# A nanobody against ribosomal protein uL29

The target is uL29, a protein of the large ribosomal subunit, from Candidatus Peregrinibacteria. The site combines its N-terminal loop with nearby helices, offering a mix of charged and hydrophobic side chains.

Target sequence: MAKLPTIAEVRKMSVEDLRTEVAIIRRQAAEVRLSVELSKEKDTSKMKKLRKHLAQLLTVLQEKGSEGEKAAPKKPANSLSKKAKASKIPAQS

Starting nanobody: QVQLQESGGGLVQAGGSLKLSCTASGLTISTGNTGWFRQIARKKREFVASISRRGGRINYLDSVKGRFIISRDDAKNTLYLQMNSLKPEDTAVYYCAASRSILSYMYEYLVDYWGQGTQVTVSS

Structure prediction before any mutation:
Amino acid sequence: MAKLPTIAEVRKMSVEDLRTEVAIIRRQAAEVRLSVELSKEKDTSKMKKLRKHLAQLLTVLQEKGSEGEKAAPKKPANSLSKKAKASKIPAQS
Amino acid sequence: QVQLQESGGGLVQAGGSLKLSCTASGLTISTGNTGWFRQIARKKREFVASISRRGGRINYLDSVKGRFIISRDDAKNTLYLQMNSLKPEDTAVYYCAASRSILSYMYEYLVDYWGQGTQVTVSS
């Protein structure tokens, strides 16, 4: 079994489920980040996996949002201003 | 506070059966994904079985399919794992797990709450 869901599995989710999961994962990531900062959690691999999962969800959510919507010009994908979507999974895995 | 309490572990000879229970407090198990993981000595914890928040999706580790049965009693807020045809390689500490994620499969990194674990030892 893969340690992360595949992008294909994520693509099967509805927009509503994607938004729900994004909210859940953001909250979980914030909780884990705080625990690591307070030295209550020493294993950082969970944080990395949560960031990767969040990136998958946001990538697919953006793909679904742009289908029937005119795309606006955007900055390069690797900009310094990012919220867990600065790198897409294919570019960083 | 959320607490998961496992019971039912113990020593059993190969071919035997055990039923594990996990009772939750501070959490309604039907609103999230729940499942079982196990840790064989000196190995990474591995997924064993899960049941989705609505009970419609059940997943098993391939090596336990047909031998283990996960179930849930929502009225008792309790998760079960019926383990049949036990083998020495099933020897491990078994952990109850709960996740708020809505994915149909239970990934370890998405587990929000763990039980203390219960030892299952299968002698040959």

Numbering runs sequentially along each chain, without an antibody scheme. Every structure and effect described here is a computer prediction, unconfirmed by experiment.

The nanobody meets the site mainly through CDR3. Each variant is built on, and compared with, the best design so far, which we call the baseline.

## CDR3 across the N-terminal loop and helices

Predicted engagement of the target by the Tyr107Arg and Leu110Tyr variant wanes sharply. In the baseline, Tyr107 lies against the target's Lys3, Leu4 and Pro5 and hydrogen-bonds to its Glu9. Leu110 touches the target's His53 and makes a backbone hydrogen bond to its Gln28. The variant has no reliable placement, and we cannot separate the two mutations' effects.

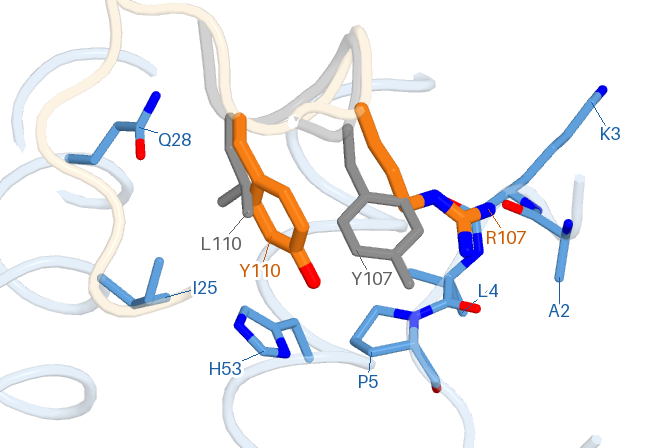
Tyr107Arg and Leu110Tyr overlaid on the baseline pose near the target's Lys3, Pro5, Gln28 and His53, with old side chains gray, new ones orange and target residues blue. Throughout, dashed lines are the polar contacts of just the one model drawn; the text counts only contacts that most of the models share.

For the Ile102Leu and Tyr105Lys variant, binding probably improves. Leu102 keeps the contacts with the target's Asp17 and Thr20 and the backbone hydrogen bond to its Glu21, but stops packing against its Met13 and Glu21. The binder's Leu103 also leaves Met13. Tyr105 only grazes the target's Met1, whereas Lys105 rests against its Glu9, where a positive charge plausibly helps. Either mutation could be responsible, and both enter the baseline.

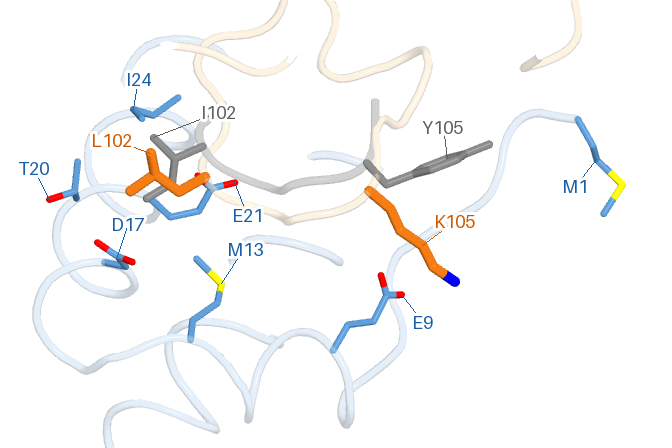
Ile102Leu and Tyr105Lys with the target's Met1, Glu9, Met13, Asp17, Thr20 and Glu21.

Trying Lys105Tyr with Tyr107Trp makes modelled binding drop steeply. Trp107 still covers the target's Lys3, Leu4 and Pro5, but the hydrogen bond to its Glu9 is gone. The restored Tyr105 gives up Glu9 too, so two links to one glutamate disappear together.

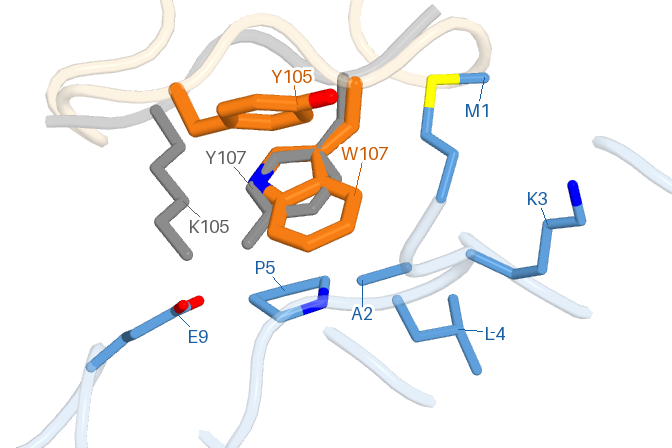
Lys105Tyr and Tyr107Trp with the target's Met1, Lys3, Leu4, Pro5 and Glu9.

With Tyr107Ser applied, predicted binding is greatly reduced. Serine hydrogen-bonds to the backbone of the target's Lys3, but loses the ring's packing and the bond to Glu9. A hydroxyl on so short a side chain seems a poor substitute.

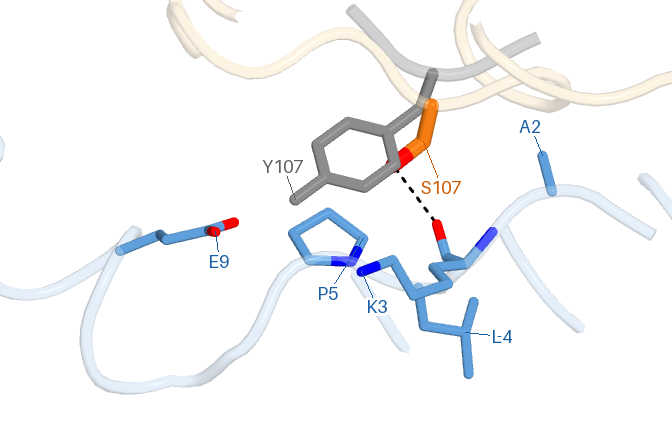
Tyr107Ser beside the target's Lys3, Leu4, Pro5 and Glu9.

If Leu102Val is introduced, the predicted verdict is impairment. Valine keeps the contact with the target's Asp17 and the backbone bond to its Glu21, but trades packing against Thr20 for packing against Glu21. The binder's Leu103 regains the target's Met13. Leucine's longer reach may simply suit this helix better.

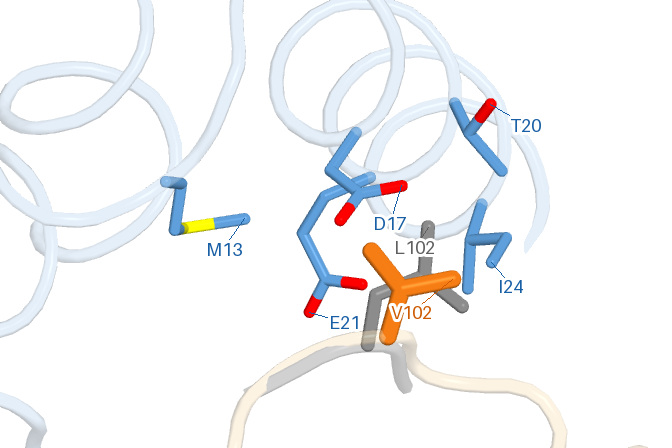
Leu102Val among the target's Met13, Asp17, Thr20 and Glu21.

## CDR2 and the middle of CDR3

After Ile58Pro, the binder is expected to hold the target about as tightly as the baseline does. Neither residue at this CDR2 position makes lasting contact with the target, and the baseline keeps isoleucine.

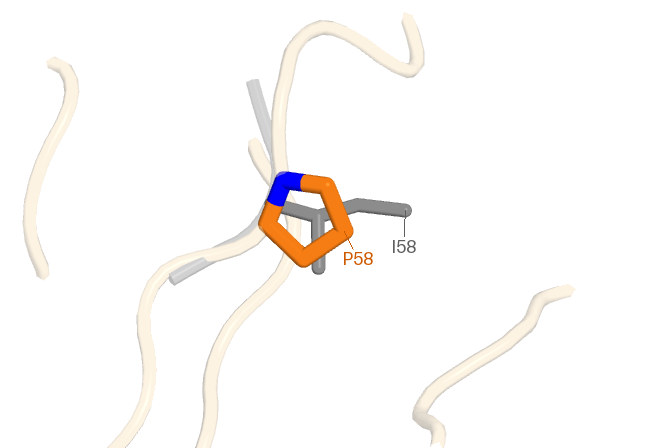
Ile58Pro, with no target residue close enough to draw.

Computed engagement by the Leu103Phe variant weakens. Leucine touches the target's Pro5 and His53, and phenylalanine adds Glu9, Val10 and Met13. Elsewhere, the binder's Val111 gains a backbone hydrogen bond to the target's Lys46, while its Leu110 loses the target's His53. The bulkier ring may shift the loop, so that more contacts add up to a poorer fit.

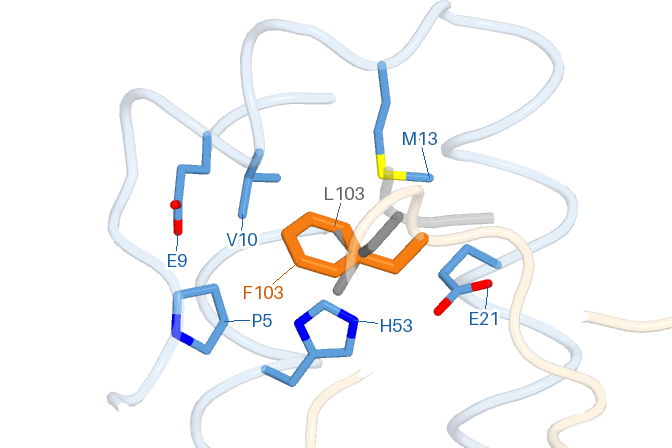
Leu103Phe with the target's Pro5, Glu9, Val10, Met13 and His53.

For the Tyr107Phe variant, binding probably deteriorates severely. The complex can no longer be placed with confidence, although only a hydroxyl has been removed. That group supplies the baseline's hydrogen bond to the target's Glu9, which suggests that this bond anchors the loop.

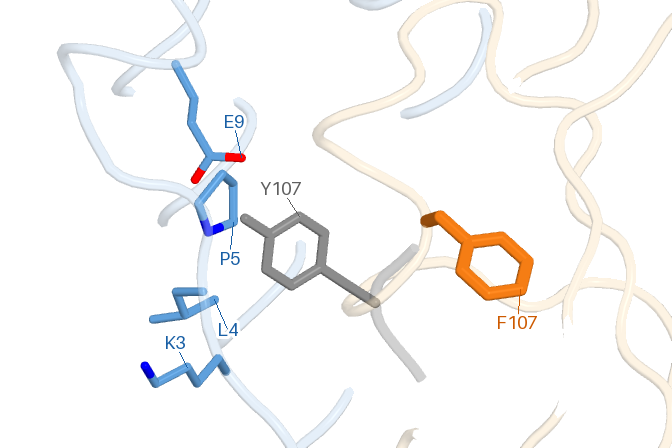
Tyr107Phe overlaid on the baseline pose beside the target's Lys3, Leu4, Pro5 and Glu9.

Trying Leu103Val with Tyr107Asp sends modelled binding far down. No dependable pose emerges. Valine shortens the side chain that meets the target's Pro5 and His53, while aspartate removes the ring and could repel the target's Glu9. Losing Tyr107 may be explanation enough, so we learn little about valine.

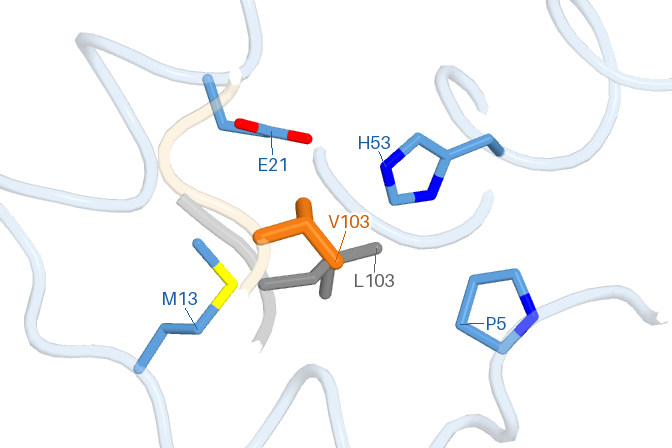
Leu103Val overlaid on the baseline pose near the target's Pro5, Met13, Glu21 and His53.

With Leu102Asn applied, binding is presumably reduced. Asparagine still touches the target's Asp17, adds a hydrogen bond to that residue's backbone and keeps the backbone bond to Glu21. Like valine, though, it loses the target's Thr20. The new polar contact apparently does not repay the lost hydrophobic packing.

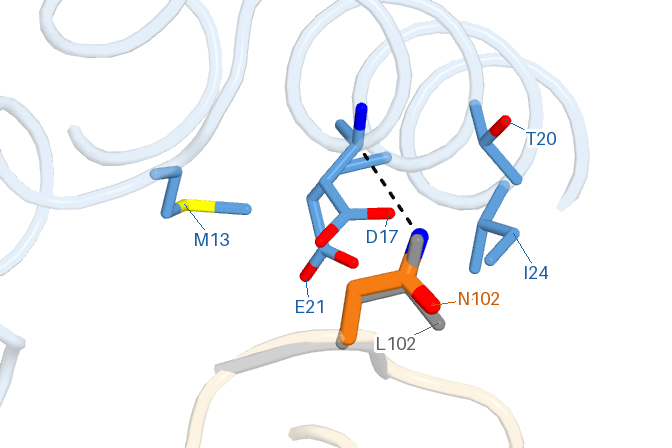
Leu102Asn beside the target's Asp17, Thr20 and Glu21.

If Tyr107Trp is introduced alone, the predicted verdict is major impairment. The larger ring covers the target's Lys3, Leu4 and Pro5 and extends to its Ala2. However, the hydrogen bond to its Glu9 is lost, and the binder's Lys105 loses that glutamate as well. Tryptophan thus costs a great deal even with the lysine present, probably because extra surface cannot replace a well-placed hydroxyl.

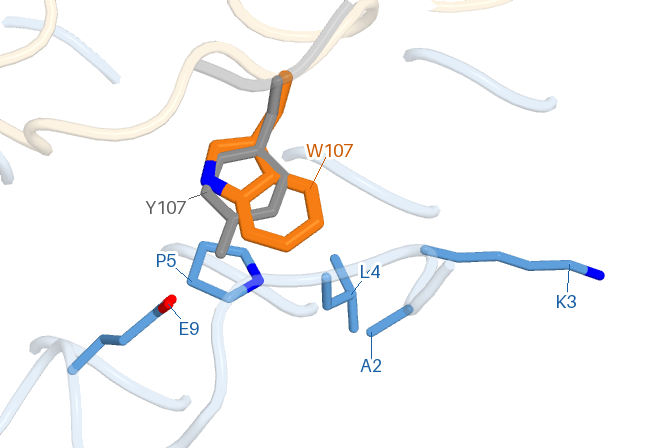
Tyr107Trp against the target's Ala2, Lys3, Leu4, Pro5 and Glu9.

## The His53 helix, the Glu21 helix and the periphery

After Tyr109Phe, the binder is predicted to hold the target more tightly than the baseline does. Both rings sit against the target's Leu4, Pro5, Lys49, Leu50 and His53, so the contacts alone do not explain the gain. This tyrosine shows no hydrogen bond to the target, and removing its hydroxyl may avoid burying an unpaired polar group. Phe109 joins the baseline.

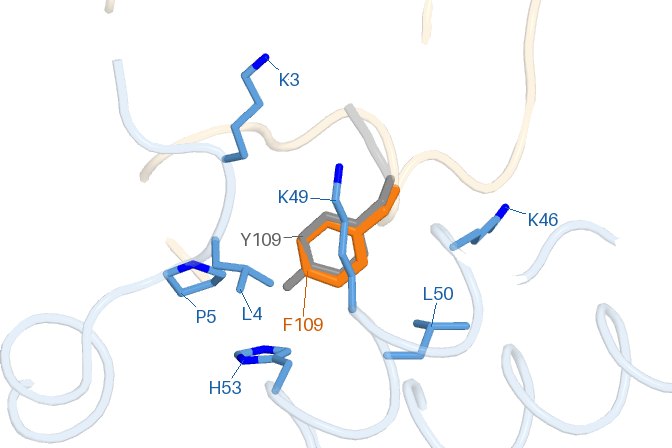
Tyr109Phe among the target's Leu4, Pro5, Lys49, Leu50 and His53.

Predicted engagement by the Ser52Asn variant persists essentially unchanged. This CDR2 position has no stable target contact with either side chain, and the mutation is not carried forward.

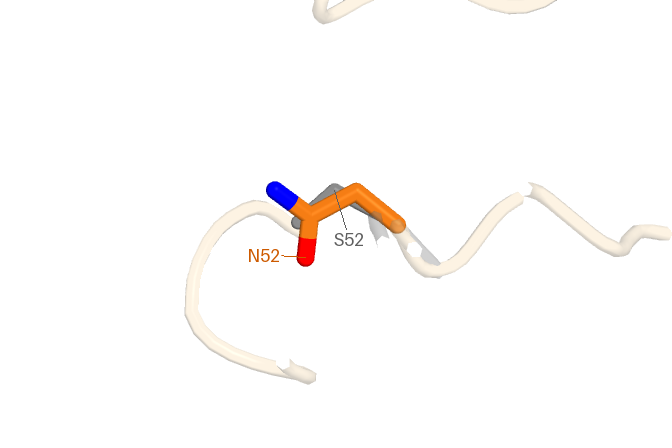
Ser52Asn, with no target residue within drawing range.

For the Ser101Leu variant, binding probably suffers badly. Ser101 hydrogen-bonds to the target's Glu21, and with leucine the binder's position becomes uncertain. Leucine's side chain cannot donate that bond, and its bulk may also crowd the helix.

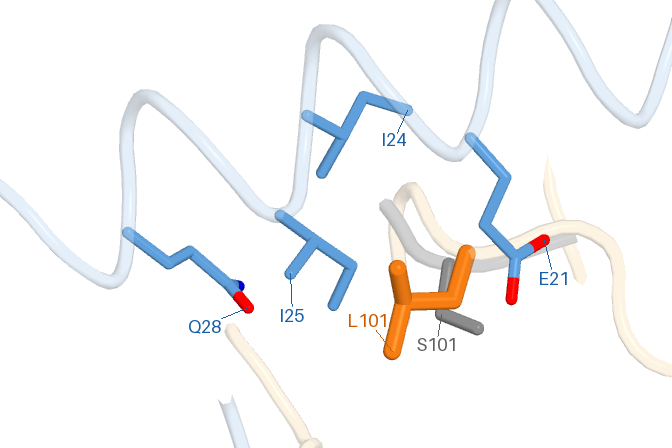
Ser101Leu near the target's Glu21, Ile24, Ile25 and Gln28.

Trying Arg57Ser with Ser104Asn leaves modelled binding about steady. Position 57, in CDR2, has no persistent target contact before or after. Ser104 only brushes the target's Glu9, and asparagine lets that faint contact go. Neither mutation is kept.

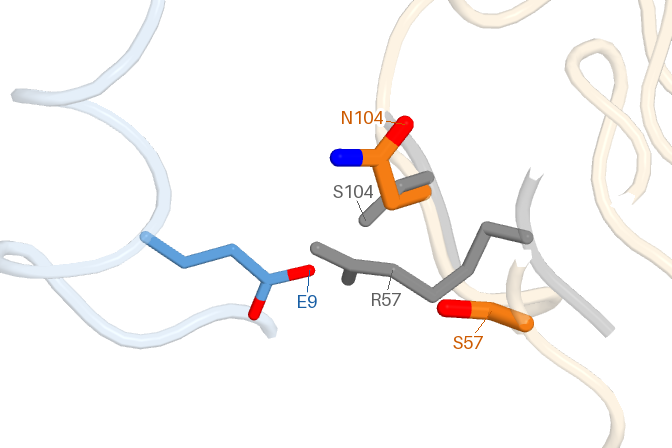
Arg57Ser and Ser104Asn, shown with the target's Glu9.

With Arg53Thr and Phe109Tyr applied, predicted binding is reduced. Threonine removes a salt bridge from CDR2 to the target's Asp17. Tyr109 still touches the target's Pro5, Lys49 and Leu50, but loses its Leu4 and His53. The result fits the earlier preference for phenylalanine, so the salt bridge's own worth stays unknown.

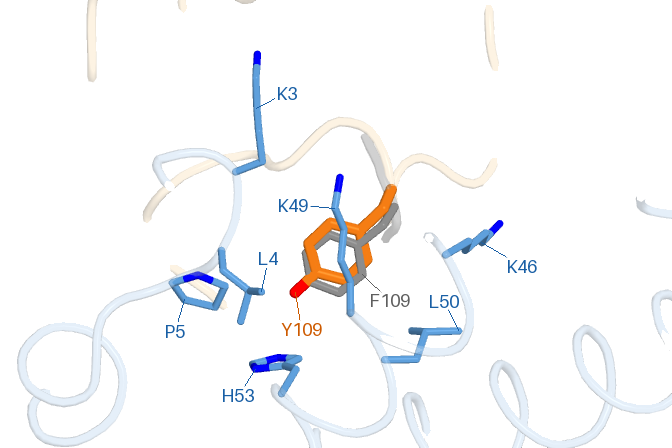
Phe109Tyr with the target's Leu4, Pro5, Lys49, Leu50 and His53.

If Ser52Asn and Ser104Asn are introduced together, the predicted verdict is no real change. Position 52 remains clear of the target, and Asn104 skims the target's Glu9 much as serine does. The baseline keeps both serines.

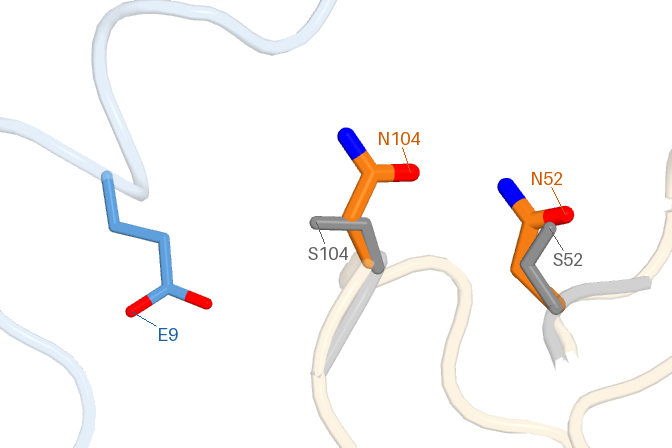
Ser52Asn and Ser104Asn, shown with the target's Glu9.

After Leu102Asp and Ser104Tyr, the binder is expected to hold the target far more loosely than the baseline does. The variant finds no convincing pose. Aspartate would put a negative charge beside the target's Asp17 and Glu21, and tyrosine would add bulk near its Glu9. Repulsion is a plausible cause, but neither mutation is tested alone.

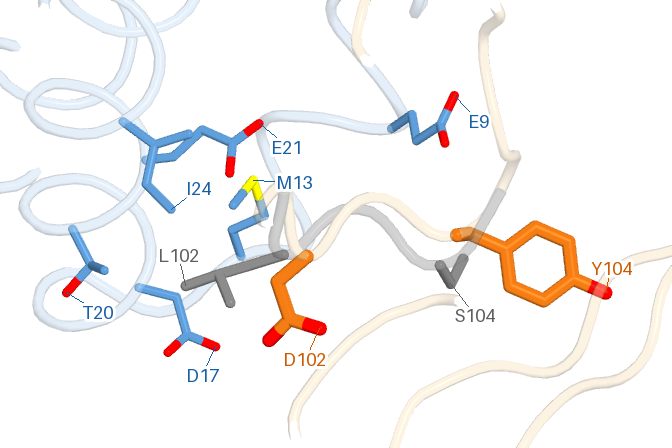
Leu102Asp and Ser104Tyr overlaid on the baseline pose near the target's Glu9, Asp17, Thr20 and Glu21.

## What this target wants

The best design carries Ile102Leu, Tyr105Lys and Tyr109Phe. Its predicted binding is far better than the starting nanobody's, though the modelled interface is only moderately certain.

Final nanobody: QVQLQESGGGLVQAGGSLKLSCTASGLTISTGNTGWFRQIARKKREFVASISRRGGRINYLDSVKGRFIISRDDAKNTLYLQMNSLKPEDTAVYYCAASRSLLSKMYEFLVDYWGQGTQVTVSS

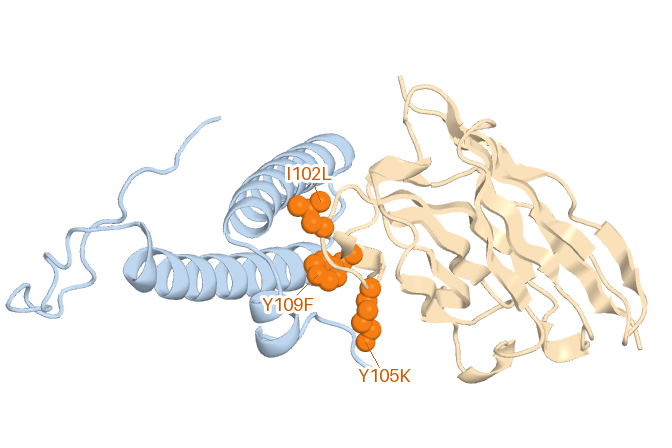
The whole final complex, with the target pale blue, the binder pale orange and the side chains that differ from the start as orange spheres.

The predictions favor keeping two hydroxyls on the binder, each paired with a target glutamate. Tyr107 bonds to Glu9 while its ring covers the N-terminal loop, and Ser101 bonds to Glu21. At binder position 109, where the ring sits among the target's Leu4, Pro5 and Leu50, they prefer phenylalanine without the hydroxyl.

They also favor leucine at binder position 102, against the target's Asp17 and Thr20, and at 103, against its Pro5 and His53. Lys105 looks compatible with the target's Glu9, though its benefit is never isolated. The binder's Arg53 bridges to the target's Asp17, and its Leu110 and Asp112 bond to the target's Gln28, but their separate contributions are untested. The mutations tried at binder positions 52, 57 and 58, and asparagine at 104, make little predicted difference.

On this evidence, avoid replacing Tyr107, putting hydrophobic bulk at 101, placing shorter or polar side chains at 102, or enlarging 103 just to gain contacts.